Designing a helical minibinder against the transcriptional regulator MraZ

The target is MraZ, a bacterial transcriptional regulator, here from an unclassified Ruminococcus; the sequence shown may be only one domain of it. The site poses a mixed chemical problem. One part, near the start of the chain, is rich in positive charge. Another carries a cluster of acidic residues, and between and around them lie small and greasy side chains. A binder must therefore place opposite charges in the right places while still burying some hydrophobic surface. All structures and outcomes described here were computed, and none has been tested by experiment.

Target: MRKFSRERAVNVKMAGKMLKGSYTQSVDAKGRMAFPAKLRELMGESYVLTRGVGGCIFVFTPELFDAKAEKLSEQPMTATITVQRTLMANAVDVDADKQGRILIPQRLREMAGIDSEAVVTGVTDHCEIWNADKWNEKNSISDEEYMKALEAAGF
Starting binder: SKLSEAERKALEKELKKLQKEFNKYDDKLDDIKKEQKKLRKAIRKAYAKGASKAVIKALEAAYLKARKEYRKIFKKIQKVLEKIEEVEAKL

Structure prediction before any mutation:
């Protein structure tokens, strides 16, 4: 009979911490990429990767993925069937190795345009993996556009 | 308030019982997590093979059933953890 684990008790109690930051990472010829240590510290060593929005790869903890997938299934099927299919059909479980690297499946690397370099970002409750050029394009916003967005959000 | 030796021993015995119960539910959650992982893989493969709507619907129903059981056990383990913390506060 295993002993009580304080670490596992903390995981049951703890709400996830806010994921943030951007990290440029190398991707080797096999498709392995070191998952940023600060994000791994918060997310653990097991992830679900799937097709994201805007050409990125979404990275979830398995728990968050399952909760989001369940919530999506509560919507009318006619409104959500394409999203459900895209999310589930492209979902792949990966584990970090001893060096903290994950294998990004070839299909997802092709979809996202990832070759030898990627940007990993924390986005509150999940992470995203981007082609570096696409990341710069999607996050290139003029000061005027940024000011308008901040004002619309109540800043 | 101060604890007698007998009171402390009784609380320590209750704490061990609660920790055992926590481990029981934690093991059940691990089993359900494994089932959810199997079902995520089966659903992905079913889509990749162009399986019928009936097959995919059955897999998704099993997946949602596993989610319901997960939430049930998770609520139970949280209650056990609250009791553990209450006993620990008395020690």

The starting binder met the target with two helices. On helix 1, D26, D27 and D30 faced the target's R2 and R8, while R40 reached the target's D66 and D93. On helix 2, R67 and R71 paired with the target's E70, and L81 sat against the target's A9, V12 and K13. Each design below altered the template, meaning the best design so far, and replaced it only if it was predicted to be better.

The first change was R to K at position 67, on helix 2. It scored far below the template, which was kept. R67 had packed on the target's D66 and E70 and formed a salt bridge with E70. Lysine keeps the positive charge, so loss of charge cannot be the reason. The modelled complex was too uncertain to show what K67 did instead.

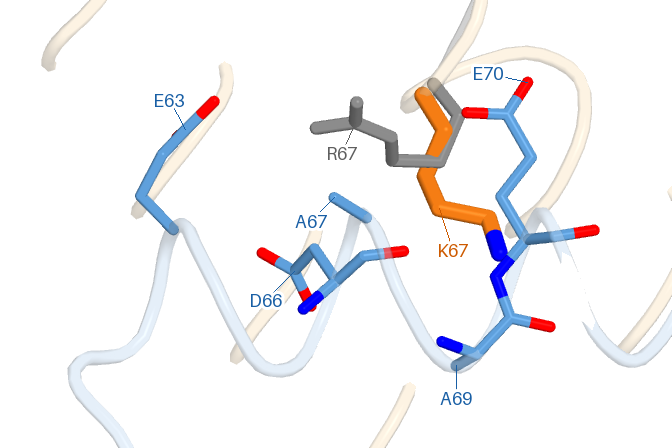
Close-up of R to K at position 67, laid onto the earlier design's pose, with the old side chain gray, the new one orange and the target's E63, D66, A67, A69 and E70 blue. Throughout, dashed lines are the polar contacts of just the one model drawn; the description keeps to bonds found in a majority of the models.

Next came L to F at position 81, further along helix 2. Predicted binding was essentially unchanged, and the template stayed. L81 had packed on the target's A9, V12 and K13; F81 kept A9 and K13 but let go of V12, which the binder's Q78 now touched. Swapping one greasy side chain for another probably altered little in the character of this contact.

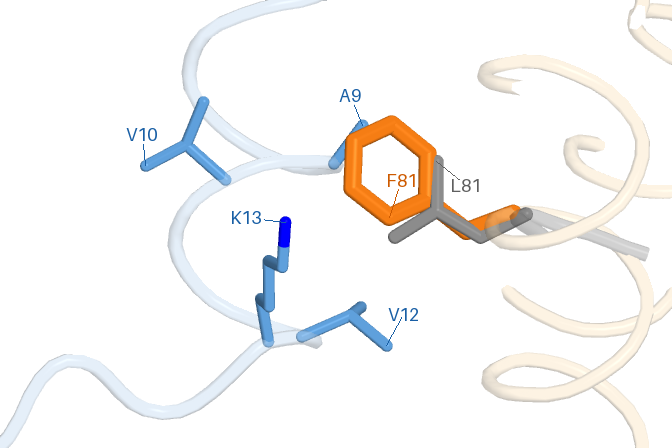
Close-up of L to F at position 81, with the target's A9, V10, V12 and K13.

On helix 1, K was changed to M at position 20. This design scored about level with the template, which was not replaced. Both K20 and M20 packed on the target's M1 and on nothing else. K20 had no acidic partner there, which may be why losing its charge cost so little.

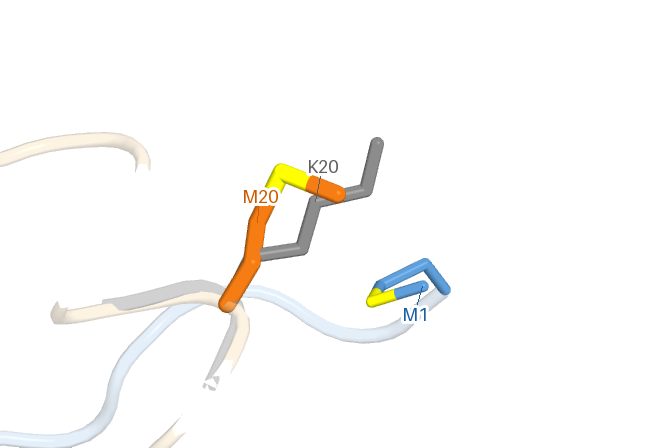
Close-up of K to M at position 20, beside the target's M1.

Position 81 was then changed from L to N. Computed binding went up, and this design became the template. N81 still packed on the target's A9 and V12, though no longer on K13. Nearby, the side chain of the binder's Q78 gained an H-bond to the backbone of V12, and R67 gained contact with A67. A polar side chain may suit this edge of the site better than a greasy one.

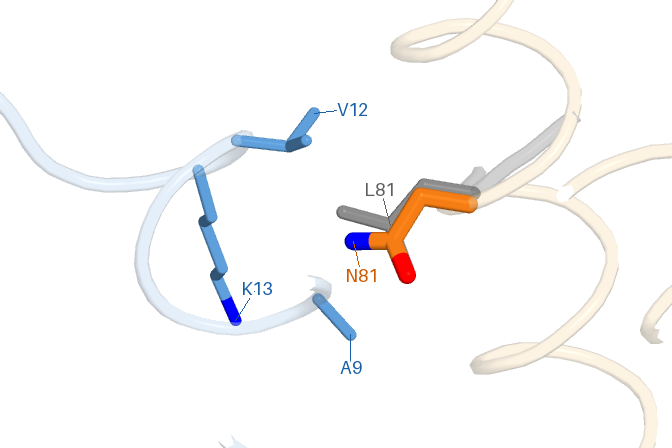
Close-up of L to N at position 81, with the target's A9, V12 and K13.

Two changes on helix 2 were then made together: Q to V at position 78 and N to Y at position 81. The result was a large predicted loss, so the template stood. Valine cannot make the side-chain H-bond that Q78 had made to V12, and tyrosine is much bulkier than asparagine. Either could have done the harm; the pair was not separated, and the new side chains could not be placed with confidence.

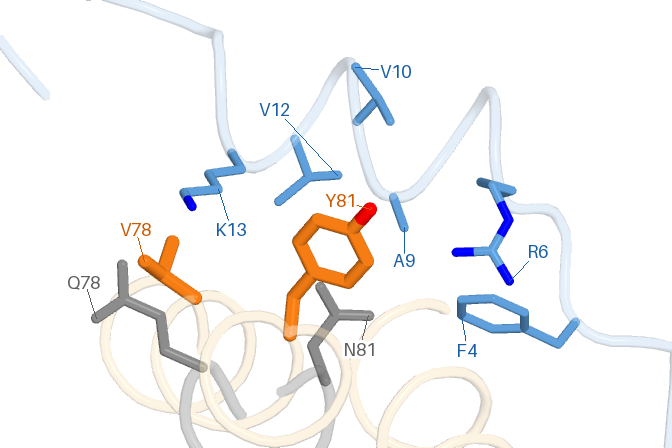
Close-up of Q to V at position 78 and N to Y at position 81, with the target's F4, R6, A9, V10, V12 and K13.

Helix 1 was altered by D to N at position 30. Predicted binding was strongly reduced, and the change was dropped. D30 had formed a salt bridge with the target's R8, whereas N30 made only slight contact with it. Asparagine is similar in size but uncharged, so the lost charge pairing is the likeliest reason. Contacts from K20 to M1 and from E85 to K13 disappeared as well.

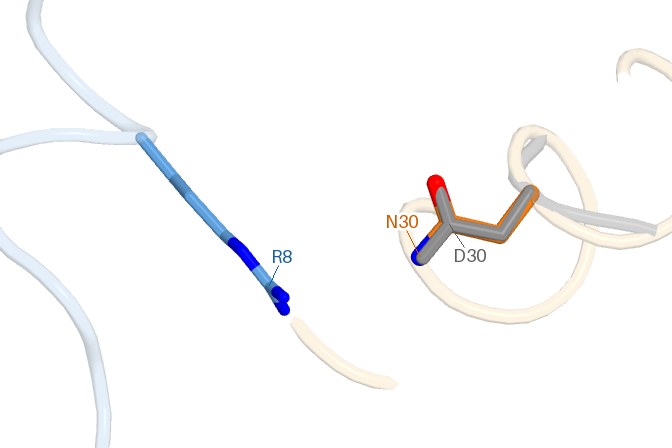
Close-up of D to N at position 30, facing the target's R8.

The next design carried Y to W at position 47, on helix 1. It scored below the template, which was retained. Y47 had packed on the target's R85 and A89, and W47 packed on the same two residues. The listed contacts therefore do not explain the loss.

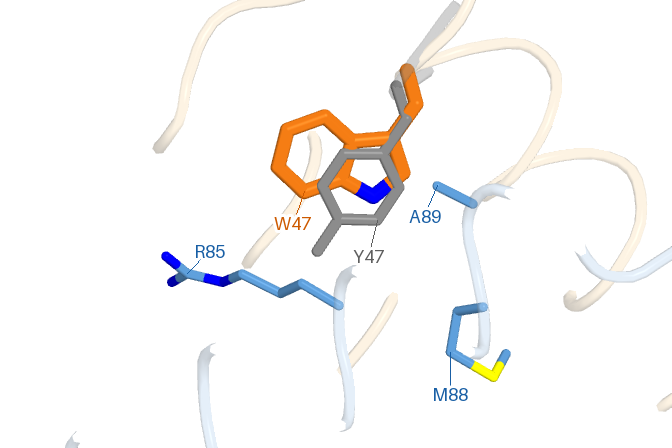
Close-up of Y to W at position 47, with the target's R85, M88 and A89.

Position 67 was revisited with R to A. The outcome was a predicted loss, and the template remained. R67 had packed on the target's D66, A67 and E70, with a salt bridge to E70; A67 of the binder made only slight contact with D66 and E70. So short a side chain probably leaves this surface uncovered. The salt bridge between the binder's D30 and the target's R8 was also missing.

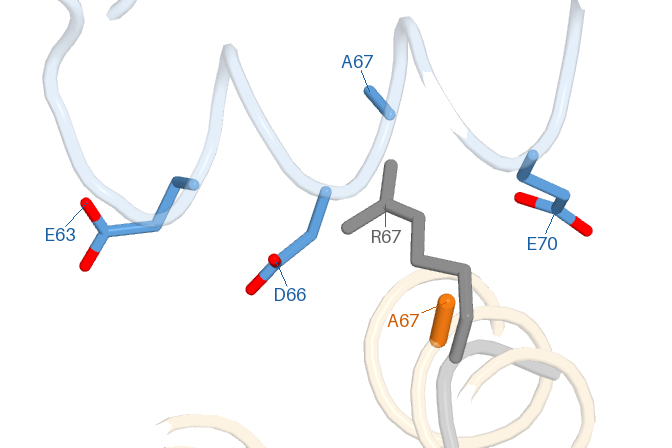
Close-up of R to A at position 67, with the target's E63, D66, A67 and E70.

Near the start of helix 2, E was changed to F at position 60. Predicted binding was improved, and F60 was carried forward in the new template. E60 had made no steady contact with the target, while F60 packed on Q84 and M88. A large aromatic ring can bury surface against methionine, which plausibly outweighed the contacts lost elsewhere: Q19 with F4, K20 with M1 and F22 with V12.

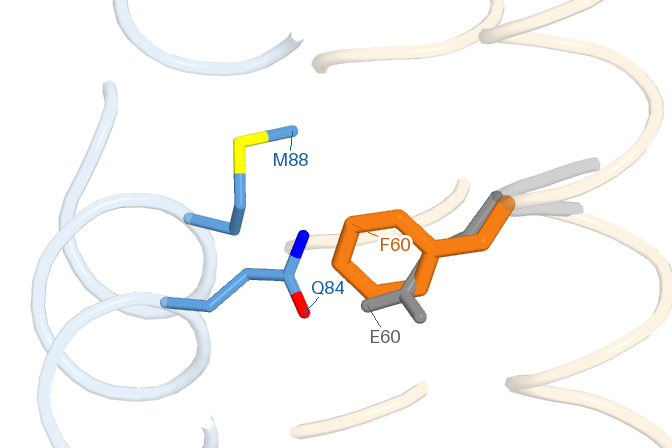
Close-up of E to F at position 60, with the target's Q84 and M88.

E to D at position 82, also on helix 2, left computed binding about where it was, and the template did not change. Neither E82 nor D82 had a steady contact with the target. With the charge preserved and no partner in reach, little difference would be expected.

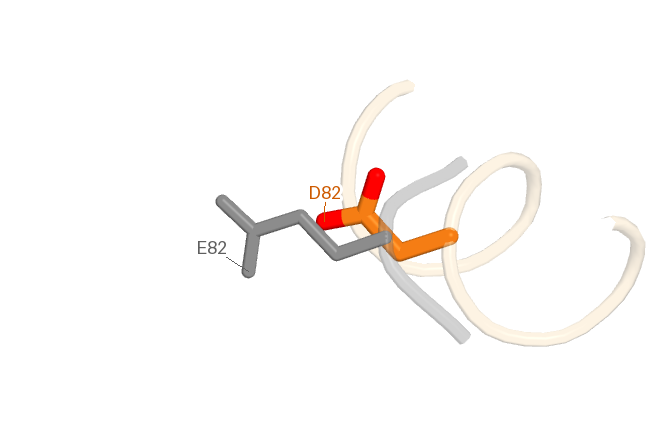
Close-up of E to D at position 82, where no target residue is close enough to be drawn.

Two helix 1 changes were combined next: R to F at position 40 and Y to H at position 47. This design scored far below the template and was set aside. R40 had packed on the target's V48 and F65 and formed salt bridges with D66 and D93, pairings that phenylalanine cannot make. That is a likely part of the loss, but Y47 had its own contacts with R85 and A89, and the two effects cannot be divided.

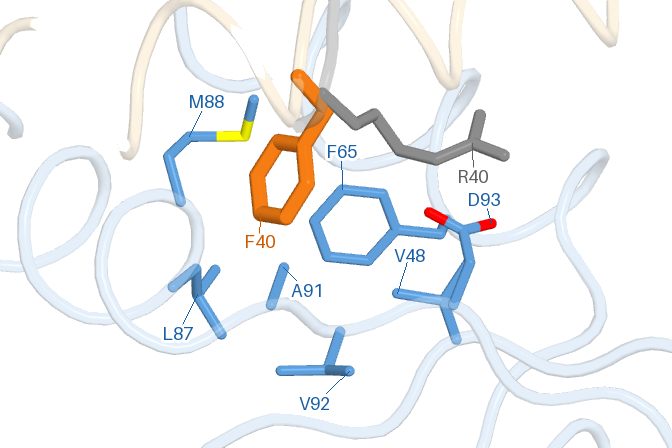
Close-up of R to F at position 40, laid onto the earlier design's pose, with the target's V48, F65, L87, M88, A91, V92 and D93.

Another pair on helix 1 followed: N to Y at position 23 and R to A at position 40. Again there was a large predicted loss, and the template was kept. N23 had only slight contact with the target's R2 and F4, whereas R40 had its packing and both salt bridges to lose. Alanine has neither the charge nor the reach to replace them, so position 40 is the likelier source, though this design alone cannot prove it.

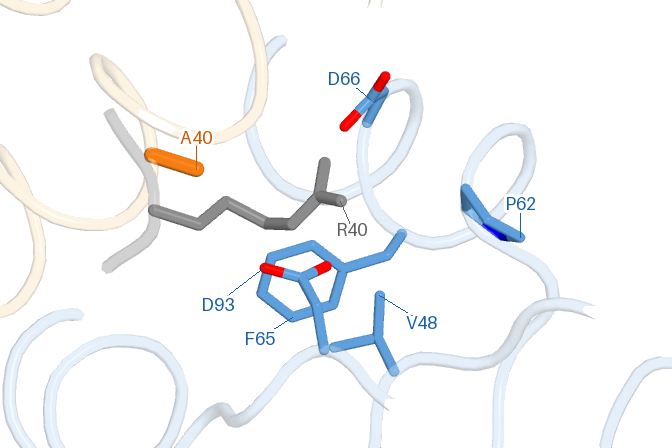
Close-up of R to A at position 40, with the target's V48, P62, F65, D66 and D93.

Position 67 was tried once more, now as R to F. Predicted binding was about the same, and the template stayed. F67 gave up the salt bridge with the target's E70 yet packed on D66, A67 and E70. Its broad aromatic surface may have made up for the missing charge. Small gains and losses elsewhere on both helices were mixed.

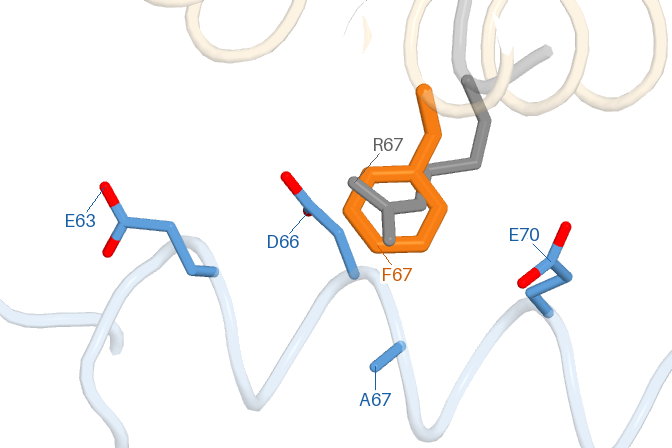
Close-up of R to F at position 67, with the target's E63, D66, A67 and E70.

Two changes on helix 2 came together: R to K at position 71 and I to R at position 77. The design scored above the template and replaced it. K71 kept the salt bridge with the target's E70 but lost the packing. I77 had had no steady contact, while the side chain of R77 formed an H-bond to the backbone of A9 and packed on that residue. The new contact at 77 is a plausible source of the gain, but the changes were not tested apart.

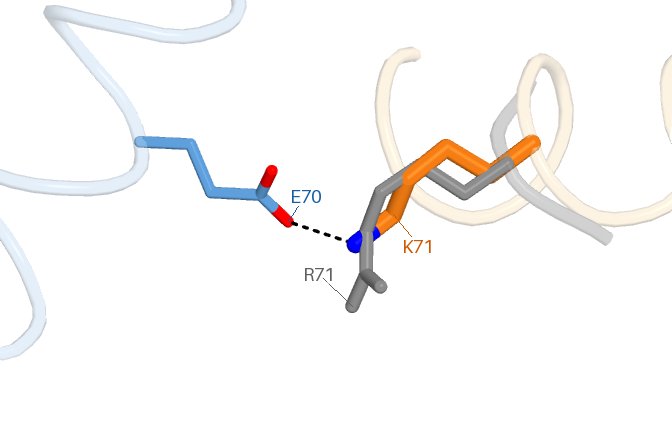
Close-up of R to K at position 71, facing the target's E70.

Position 23 on helix 1 was changed from N to W. Predicted binding was roughly unchanged, and the template was not replaced. N23 had only grazed the target's R2; W23 packed on R2 and R6. More contact did not bring a predicted gain, and the contacts do not say why.

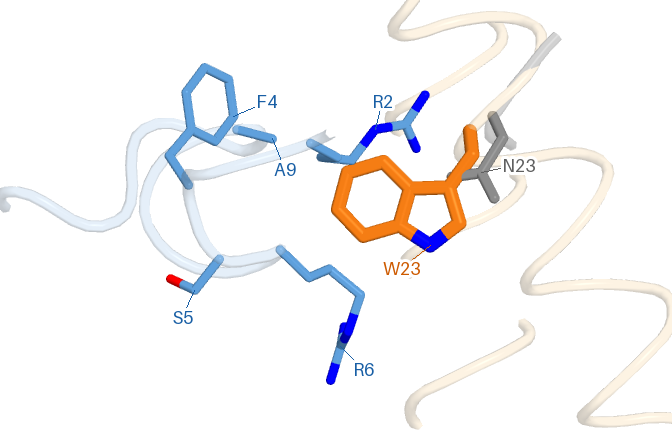
Close-up of N to W at position 23, with the target's R2, F4, S5, R6 and A9.

On helix 2, K was changed to I at position 71. Computed binding went down, and K71 was retained. Its salt bridge with the target's E70 was gone, and I71 made only slight contact with that residue. An uncharged, greasy side chain is probably a poor match for an acidic one.

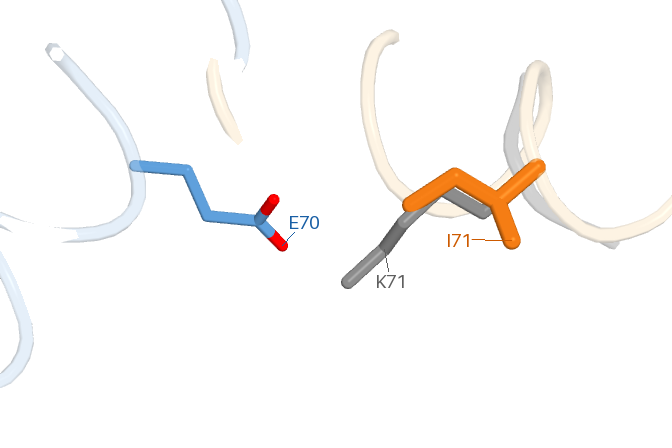
Close-up of K to I at position 71, facing the target's E70.

A to Q at position 48, on helix 1, scored about the same as the template, which stood. A48 had no steady contact, and Q48 only lightly touched the target's A89 and R107. Such marginal contact would be expected to matter little.

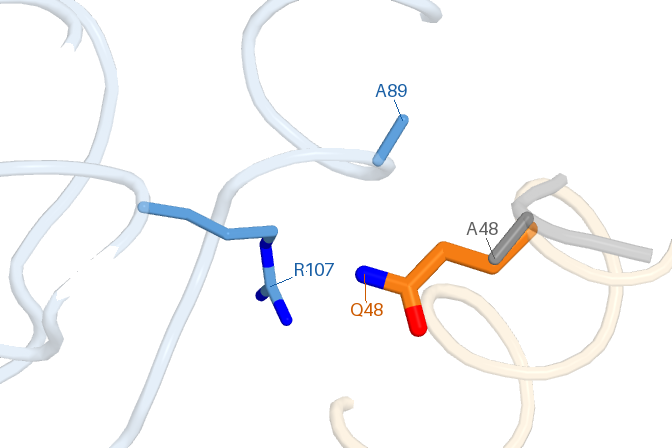
Close-up of A to Q at position 48, with the target's A89 and R107.

F to W at position 22, on helix 1, also left predicted binding about level, so F22 stayed in the template. F22 had packed on the target's A9; W22 packed on K3, F4 and E7 instead. Around it, the binder's D26 and D27 exchanged their salt bridges with R2 for ones with K3, D26 came close to the like-charged E7, and E88 lost its salt bridge with R6. These gains and losses may have cancelled out.

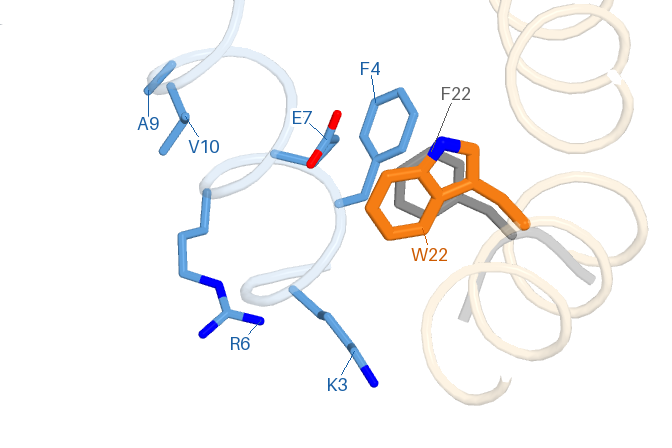
Close-up of F to W at position 22, with the target's K3, F4, R6, E7, A9 and V10.

The best design overall was therefore the template carrying N81, F60, K71 and R77, with a large predicted gain over the starting binder and a confidently modelled interface.

Final binder: SKLSEAERKALEKELKKLQKEFNKYDDKLDDIKKEQKKLRKAIRKAYAKGASKAVIKALFAAYLKARKEYKKIFKKRQKVNEKIEEVEAKL

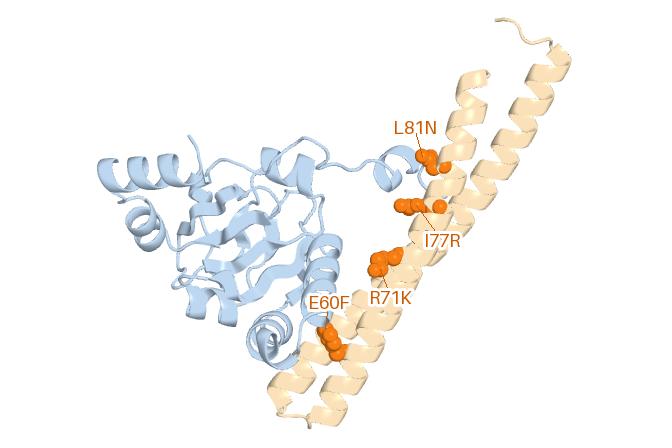
The whole final complex, with the target pale blue, the binder pale orange and the side chains that differ from the start shown as orange spheres.

For this target, the predictions favor a binder that matches charge on both sides of the site and adds bulk only where there is something to cover. On helix 1, acidic residues suit the target's basic start: D26 and D27 pair with R2 in the final model, and neutralizing D30 was costly. R40 appears central, since it packs on V48 and F65 and pairs with D66 and D93. Both designs that removed it fell far, although each carried a second change. Y47 is best left alone: tryptophan was predicted to be worse, and histidine was tried only alongside the loss of R40.

On helix 2, position 67 favors a broad side chain, with arginine and phenylalanine about equal; alanine and especially lysine are to be avoided. Position 71 needs a positive charge facing E70, and isoleucine did worse. F60 adds useful packing on Q84 and M88. Asparagine was favored over leucine at 81, while tyrosine there is doubtful, having been tested only with the change at 78. R77 looks helpful through its contact with A9, but its share of the gain is unproven. Positions 20, 22, 23, 48 and 82 tolerated the single changes tried, so they offer freedom more than leverage.